The target was a short-chain dehydrogenase/reductase, SDR family member 4, from the sand fly Phlebotomus papatasi; the sequence used may represent only one domain. The site took in the target's N-terminal helix, several beta strands, and neighbouring helices and loops.

Target sequence: MGLAIARRLGQEKAKVVVSSRNMDNVNKAVETLKKENIEVVGVKCHISNPEERTNLIQEAVKHFGGIDILMINAGVNPYVGNMIDCPESAWDKAFDVNVKGPFLLTKEVIPLMKKRGGGSMLFMSTVAVYKDAVGLGLYASSKISLLRLTKHLAMELAQDNIRVNCVAPGAIDTTFISEVNRIN

Starting minibinder, 64 residues: MEIKIDNDLHILVHDKKENKLKLFQQDPDGKTRLVYEIDDPTEEDIIEVILQLLRRKGIAIIIT

Predicted structure:
């Protein structure tokens, strides 16, 4: 999903920074996009690491002069099982990577978007937040936070011409709308 | 065709019964409504909807 979005944005003449915690994946993505004549740089970033978040932002400014679009498709599912049996370390990892890191990265990006007269941010959640899937309680709990975070950021940043959206991709049946309304 | 997209939660789903890609939006009152759909969807259709949600030019950071 992320590489495909980067490709399509680059085909429309966007300047693209691709990032993940795995430098080999970053290098493969950069090589692919450069072969397609897309203006791209790669930056390794563990989204839970504050210095690496700051470095990612600094590299984007250094190479391209600003930030207009932020898409966060990072996430982890470190524990599958009953919630009561979840280790504290798995809880911490899920919330650090899926919630705290993404929020703190947006916090660093917002001033740069304001400087450019606006921006657009997208968080990736999951349809699992609407399903009663056995063993996914930790993952769904972390990812549902993005729904509320998106709503409040969108309200607070509208005056700055910064749009914030969240997508919960997946396959469901026709009863999904009843489940969405029940949870919200 | 342009999708009118507000700043809020969007839920993108494949409805297996109808074989449709559906985009739902939750309005400020918490009500979820269907705002866009495509028959016989492809992966490219999903990408196009995400591009419409982003709807911005310039410098992009994509975290994977």

All structures and binding outcomes here came from computational prediction, not from measurement. Each design made swaps in the best binder so far, called the reference, and was compared with it.

## Design 1: positions 50 and 61

I50Q with I61E was predicted to impair binding severely. Binder Ile61, in the C-terminal strand, had lain against the target's Val17, Leu56, Ala60, Ile67 and Leu70. Glu61 left this hydrophobic pocket, took different backbone partners and sat near the like-charged target Asp68, suggesting that the strand slipped to avoid burying a charge. In the binder's helix, Gln50 lost contact with target Ile5.

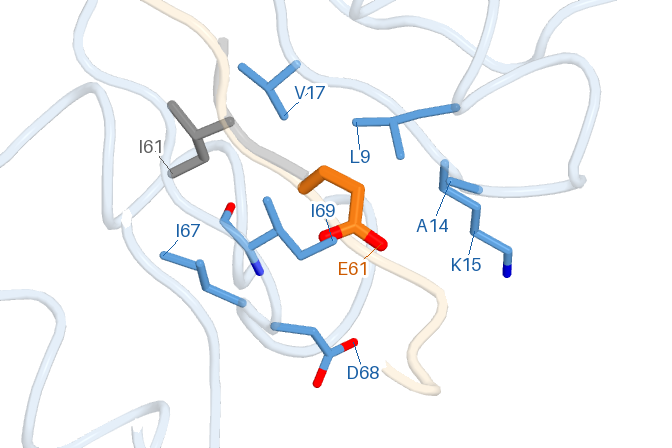
I61E near target Val17, Ile67 and Asp68, with the old side chain gray, the new one orange and target residues blue. These views use one predicted model apiece and draw its polar contacts as dashes; some don't hold up in repeat predictions, and the text doesn't count them.

## Design 2: positions 32, 47 and 55

T32R, I47M and R55T together brought a large predicted impairment of binding. Binder Ile47 had rested on the target's Ala4, Ile5 and Arg8, the backbone of Arg55 had bonded to target Arg163, and Thr32 had no steady partner. The new complex could not be placed reliably, so its contacts offered no explanation.

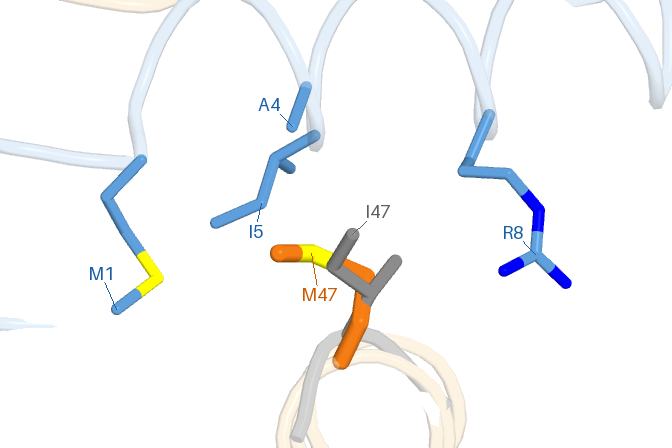
I47M with target Met1, Ala4, Ile5 and Arg8.

## Design 3: positions 8 and 51

D8N and L51I were predicted to improve binding, and this design became the reference. Binder Asn8 touched target Ala154 and paired its backbone with Cys166, whereas Asp8 had bonded to Asn165. In the binder's helix, Ile51 kept the target's Arg8 and Leu9 and added Ile5. Either strand pairing or fuller hydrophobic packing could have been responsible.

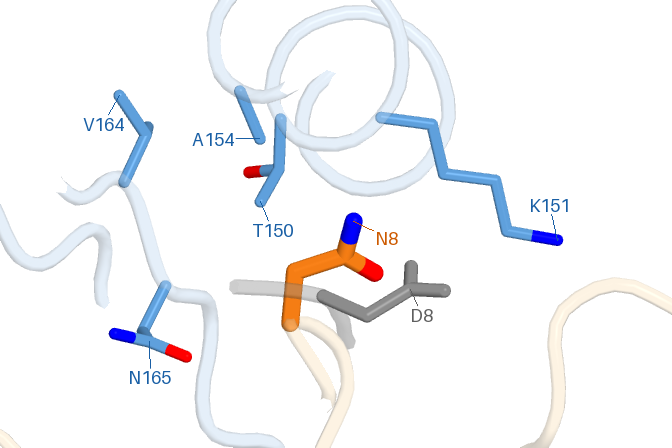
D8N near target Ala154 and Asn165.

## Design 4: positions 9, 53 and 63

Combining L9F, L53F and I63L was predicted to impair binding. Binder Phe9 covered more target surface than leucine had, but Phe53 lost target Val167, and Leu63 lost the target's Cys45, Ile72 and Leu105. Isoleucine, branched near the backbone and well suited to strands, may have fitted position 63 better.

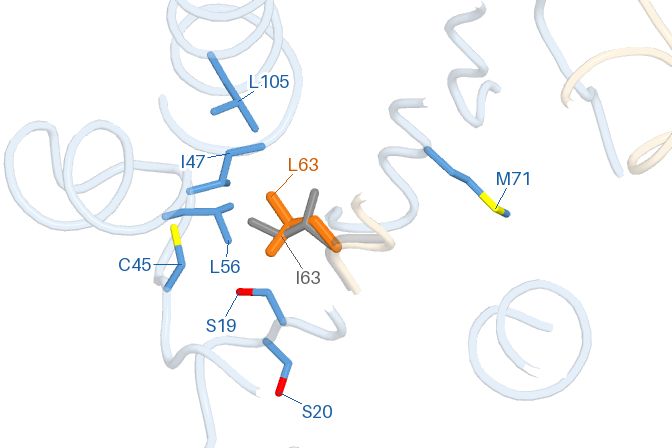
I63L near target Ser19, Cys45, Ile47 and Leu105.

## Design 5: positions 17 and 60

Predicted binding was impaired by K17D with A60V. Binder loop residue Asp17 gained a salt bridge to target Lys131. However, binder Ala60 had paired its backbone with the target's Lys15 and Val17 and touched Ile69, and Val60 only grazed them. The larger side chain probably crowded the strands apart.

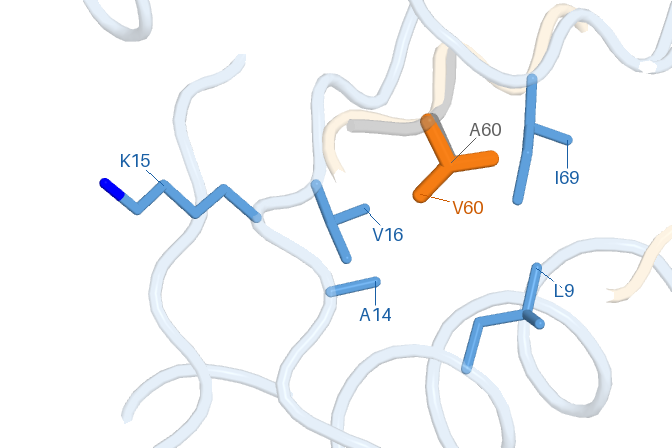
A60V near target Lys15 and Ile69.

## Design 6: positions 17 and 62

K17E and I62V left predicted binding essentially unchanged. Binder Glu17 also bridged to target Lys131, while Val62 lost target Met71 but preserved the strand's backbone bonds. Since an acid at 17 was tolerated here, Val60 was the likelier liability in design 5.

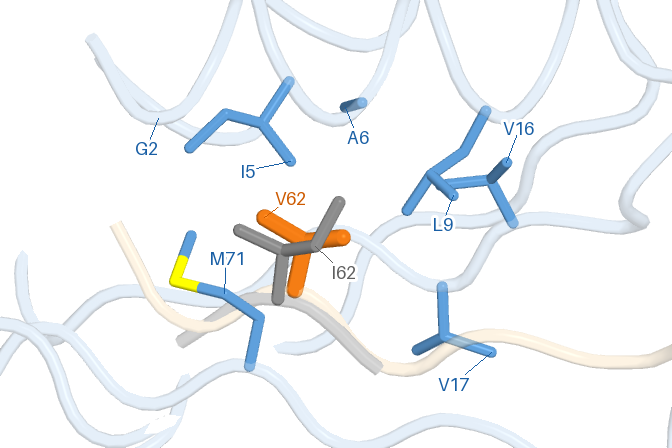
I62V among target Gly2, Ala6, Val17 and Met71.

## Design 7: positions 16, 17 and 61

K16D, K17P and I61V were predicted to make little difference to binding. The binder loop let go of the target's Ala171 and Ile172. Val61, unlike glutamate, stayed in its pocket with its backbone pairing intact, giving up only target Ala60. A smaller hydrophobic residue apparently sufficed.

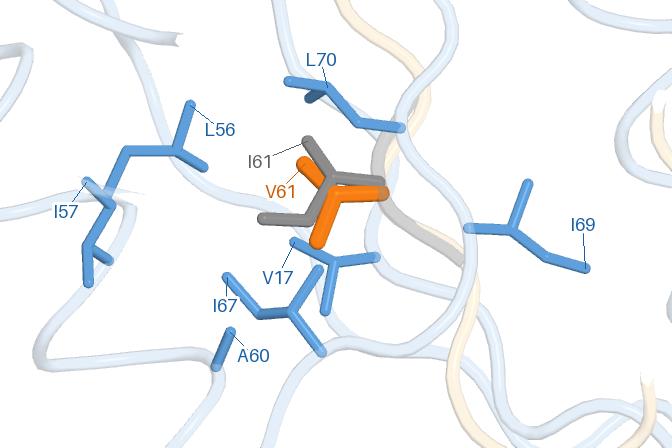
I61V among target Val17, Leu56, Ala60, Ile67 and Leu70.

## Design 8: positions 32, 56 and 58

The swaps T32S, R56K and G58Q were predicted to impair binding. Binder Arg56 had formed a salt bridge with target Asp68; Lys56 lost it and lay near the positive target Arg163, a plausible cost. Binder Gln58 retained its backbone bond to target Lys15, and position 32 remained peripheral.

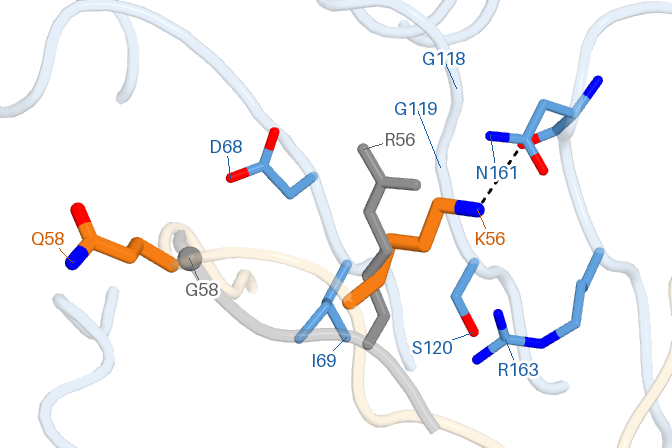
R56K and G58Q near target Asp68, Asn161 and Arg163.

## Design 9: positions 16 and 17

With K16E and K17N, predicted binding stayed about level. Binder Glu16 touched target Gly170 in place of Ala171 and Ile172, and Asn17 made only glancing contact. This loop seemed indifferent to charge.

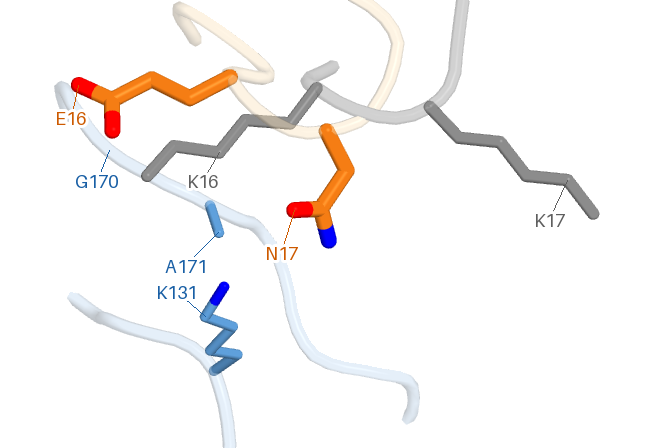
K16E and K17N near target Lys131, Gly170 and Ala171, with the old binder laid onto the new pose.

## Design 10: positions 59 and 63

I59L plus I63V was predicted to impair binding greatly. Binder Leu59 lost the target's Phe64, Gly66 and Ile67. Val63 abandoned target Met71 and Asn73 for Val17 and Ser19, formerly the backbone partners of binder Ile62. These chemically mild swaps thus appeared to shift the strand's register.

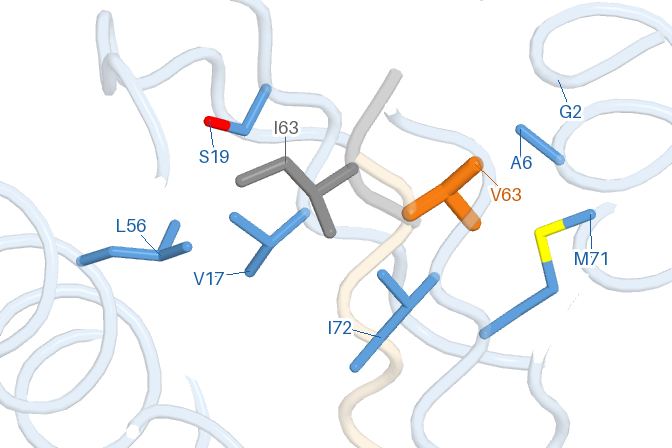
I63V near target Gly2, Val17, Ser19 and Met71.

## Design 11: positions 56 and 60

R56Q and A60G impaired predicted binding. Binder Gln56, like lysine before it, made no salt bridge to target Asp68. Gly60 kept its backbone bonds but had no methyl group to rest on target Ile69, and its flexibility may have loosened the strand. Either loss could have mattered.

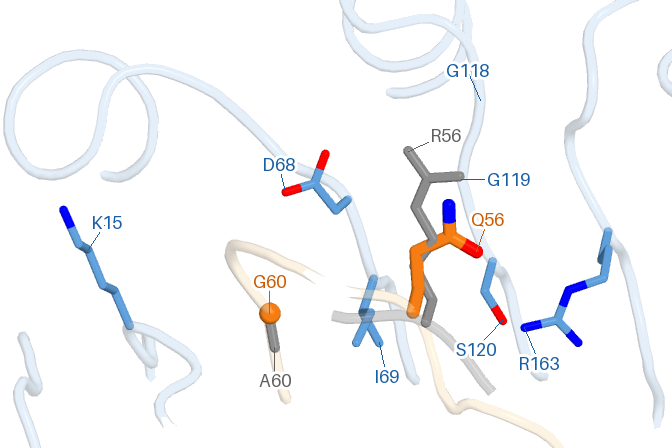
R56Q and A60G near target Lys15, Asp68 and Ile69.

## Design 12: positions 48, 51 and 54

Three swaps in the binder's helix, E48A, I51M and L54F, were predicted to impair binding. Ala48 lost the salt bridge to target Arg8, and Met51 traded target Ile5 for Glu12. Phe54 newly reached the target's Ile5, Leu9 and Met71, but wider contact evidently did not compensate.

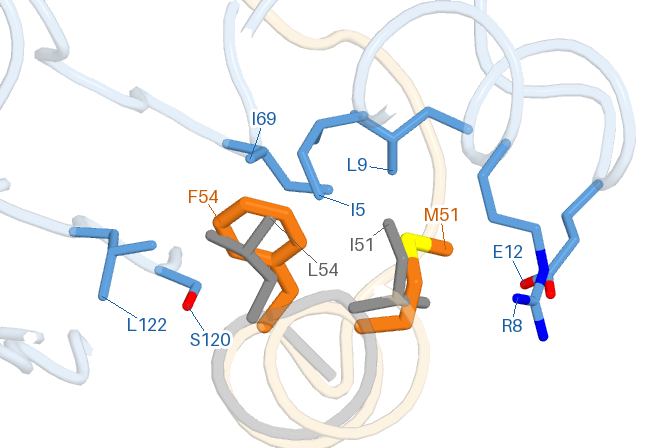
L54F and I51M near target Ile5, Leu9, Glu12 and Ile69.

## Design 13: positions 24 and 59

For F24I with I59Y, the prediction was impaired binding. Binder Tyr59 moved away from target Phe64 and hydrogen-bonded to Glu12, while binder Gly58 and Ala60 lost their backbone pairing. The ring may have been too bulky for isoleucine's place. Binder Ile24 also held target Ile177 more loosely than phenylalanine had.

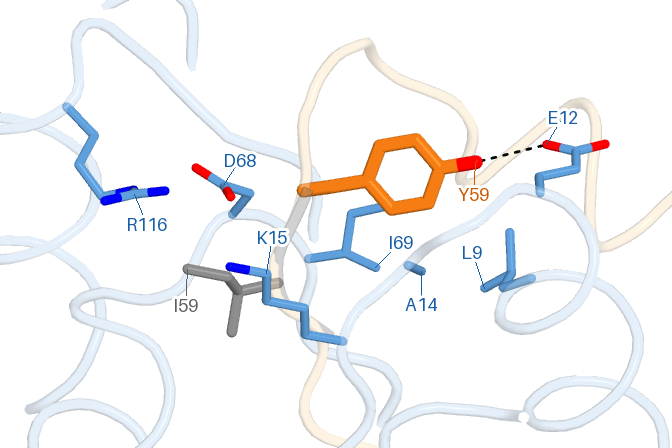
I59Y near target Glu12, Ala14 and Lys15.

## Design 14: positions 59 and 61

I59R and I61K were predicted to impair binding sharply. Binder Arg59 lost its hydrophobic contacts and approached the like-charged target Arg116. Lys61 took up the same displaced position as Glu61 in design 1, suggesting that the pocket excluded charge of either sign.

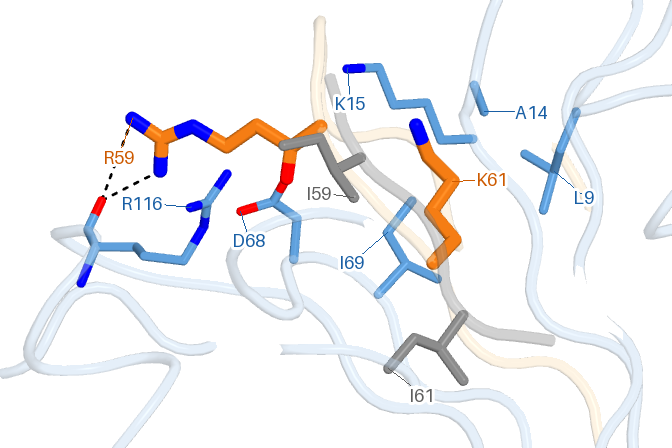
I61K and I59R near target Leu9, Ile69 and Arg116, with the old binder laid onto the new pose.

## Design 15: positions 9 and 26

L9F and Q26E were predicted to improve binding, making this the new reference. Binder Phe9 kept the target's Leu147, Thr150 and Lys151 and extended to Ala154, Asn165 and Cys166. On the next binder strand, Glu26 turned a marginal contact with target Lys151 into a salt bridge and hydrogen-bonded to Asn184. Phe9 had made the same contacts in design 4, so the trouble there probably lay with its companion swaps.

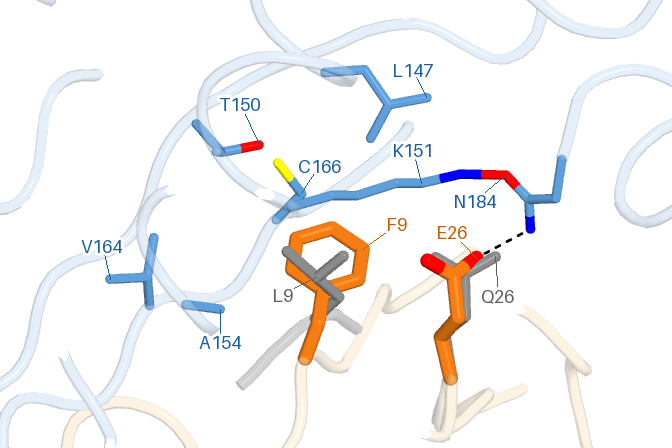
L9F and Q26E near target Leu147, Lys151 and Asn184, with the old binder laid onto the new pose.

## Design 16: positions 28 and 48

No appreciable change in binding was predicted for P28I with E48Q. Binder Ile28 merely brushed target Met155. Gln48 replaced the salt bridge to target Arg8 with a hydrogen bond, and binder Glu44 formed a bridge instead, perhaps making up the difference.

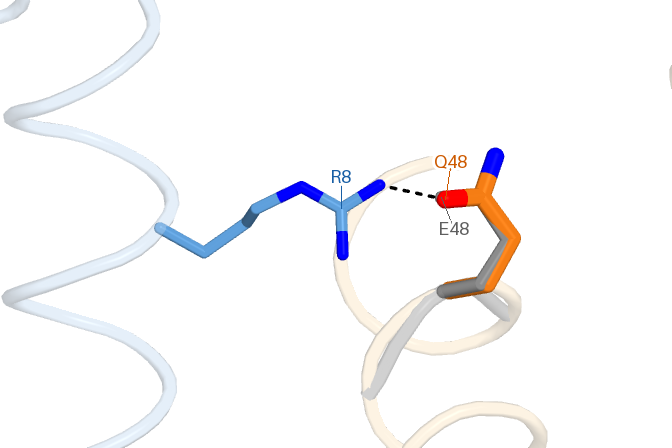
E48Q beside target Arg8.

## Design 17: positions 51, 57 and 59

I51M, K57I and I59L were predicted to impair binding heavily. Binder Met51 again lost target Ile5, and position 57 remained barely involved. Leu59 once more lost the target's Phe64, Gly66 and Ile67. Its presence in two large setbacks suggested that shape mattered here as well as hydrophobicity.

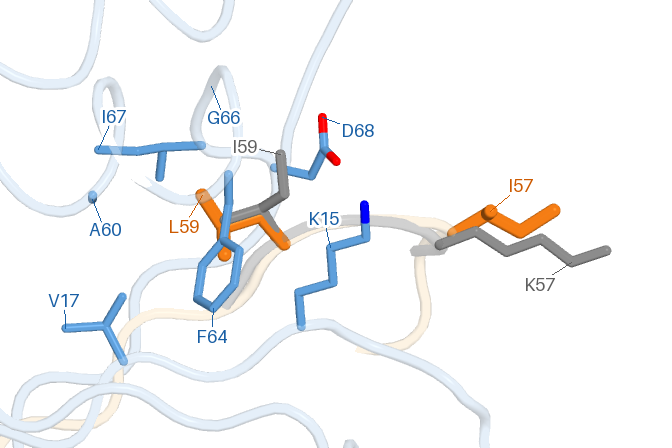
I59L and K57I near target Phe64, Ile67 and Asp68.

## Design 18: positions 14, 16 and 29

H14N, K16P and D29K were predicted to improve binding and were carried forward. Binder Asn14 paired its backbone with the target's Ala168 and Gly170, which His14 had only skimmed. Pro16 added contact with target Ile172, possibly stiffening the loop, and binder Asp15 gained a salt bridge to target Lys131. Lys29 had no steady partner. No swap was tested alone.

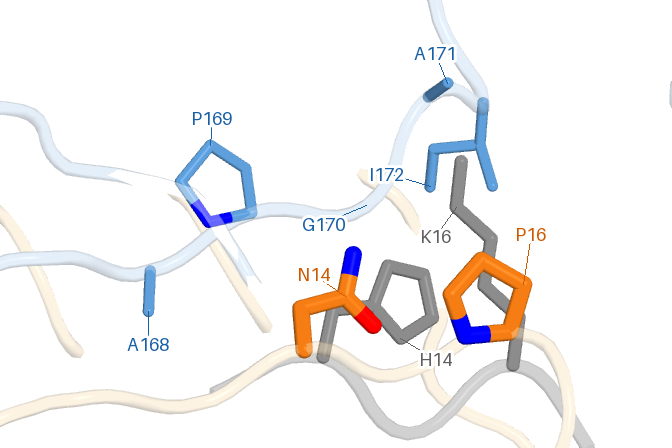
H14N and K16P near target Ala168, Gly170 and Ile172.

## What the predictions favored

Design 18 was the best overall, with a confidently modelled interface and far better predicted binding than the start. It carried D8N, L9F, H14N, K16P, Q26E, D29K and L51I.

Final sequence: MEIKIDNNFHILVNDPKENKLKLFQEDPKGKTRLVYEIDDPTEEDIIEVIIQLLRRKGIAIIIT

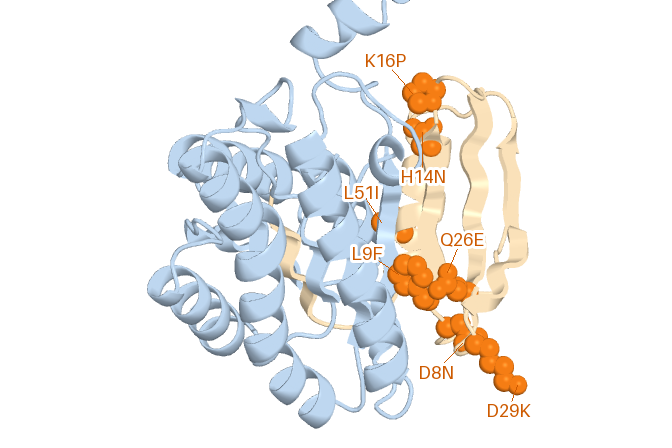
The final complex, with the target pale blue, the binder pale orange and side chains that differ from the start as orange spheres.

Above all, the predictions favored a binder strand, residues 58 to 64, paired on both sides with target strands. This suited isoleucine at 59 and 63, isoleucine or valine at 61 and 62, and alanine at 60. Designs with charge at 59 or 61, other shapes at 59 or 63, or valine or glycine at 60 fared worse, although swaps always came in groups.

Along the target's Asn165 to Gly170, the predictions favored a second paired binder strand, with Phe9 against the neighbouring helix, Asn14 and Pro16 at its end, and Glu26 facing target Lys151. In the binder's helix they favored aliphatic side chains at 47, 50, 51 and 54, with an acid or amide at 48 for target Arg8, and they preferred arginine at the following loop position 56. Position 17 tolerated varied side chains. The main thing to avoid was any swap that pulled the C-terminal strand out of register, even one that made new contacts.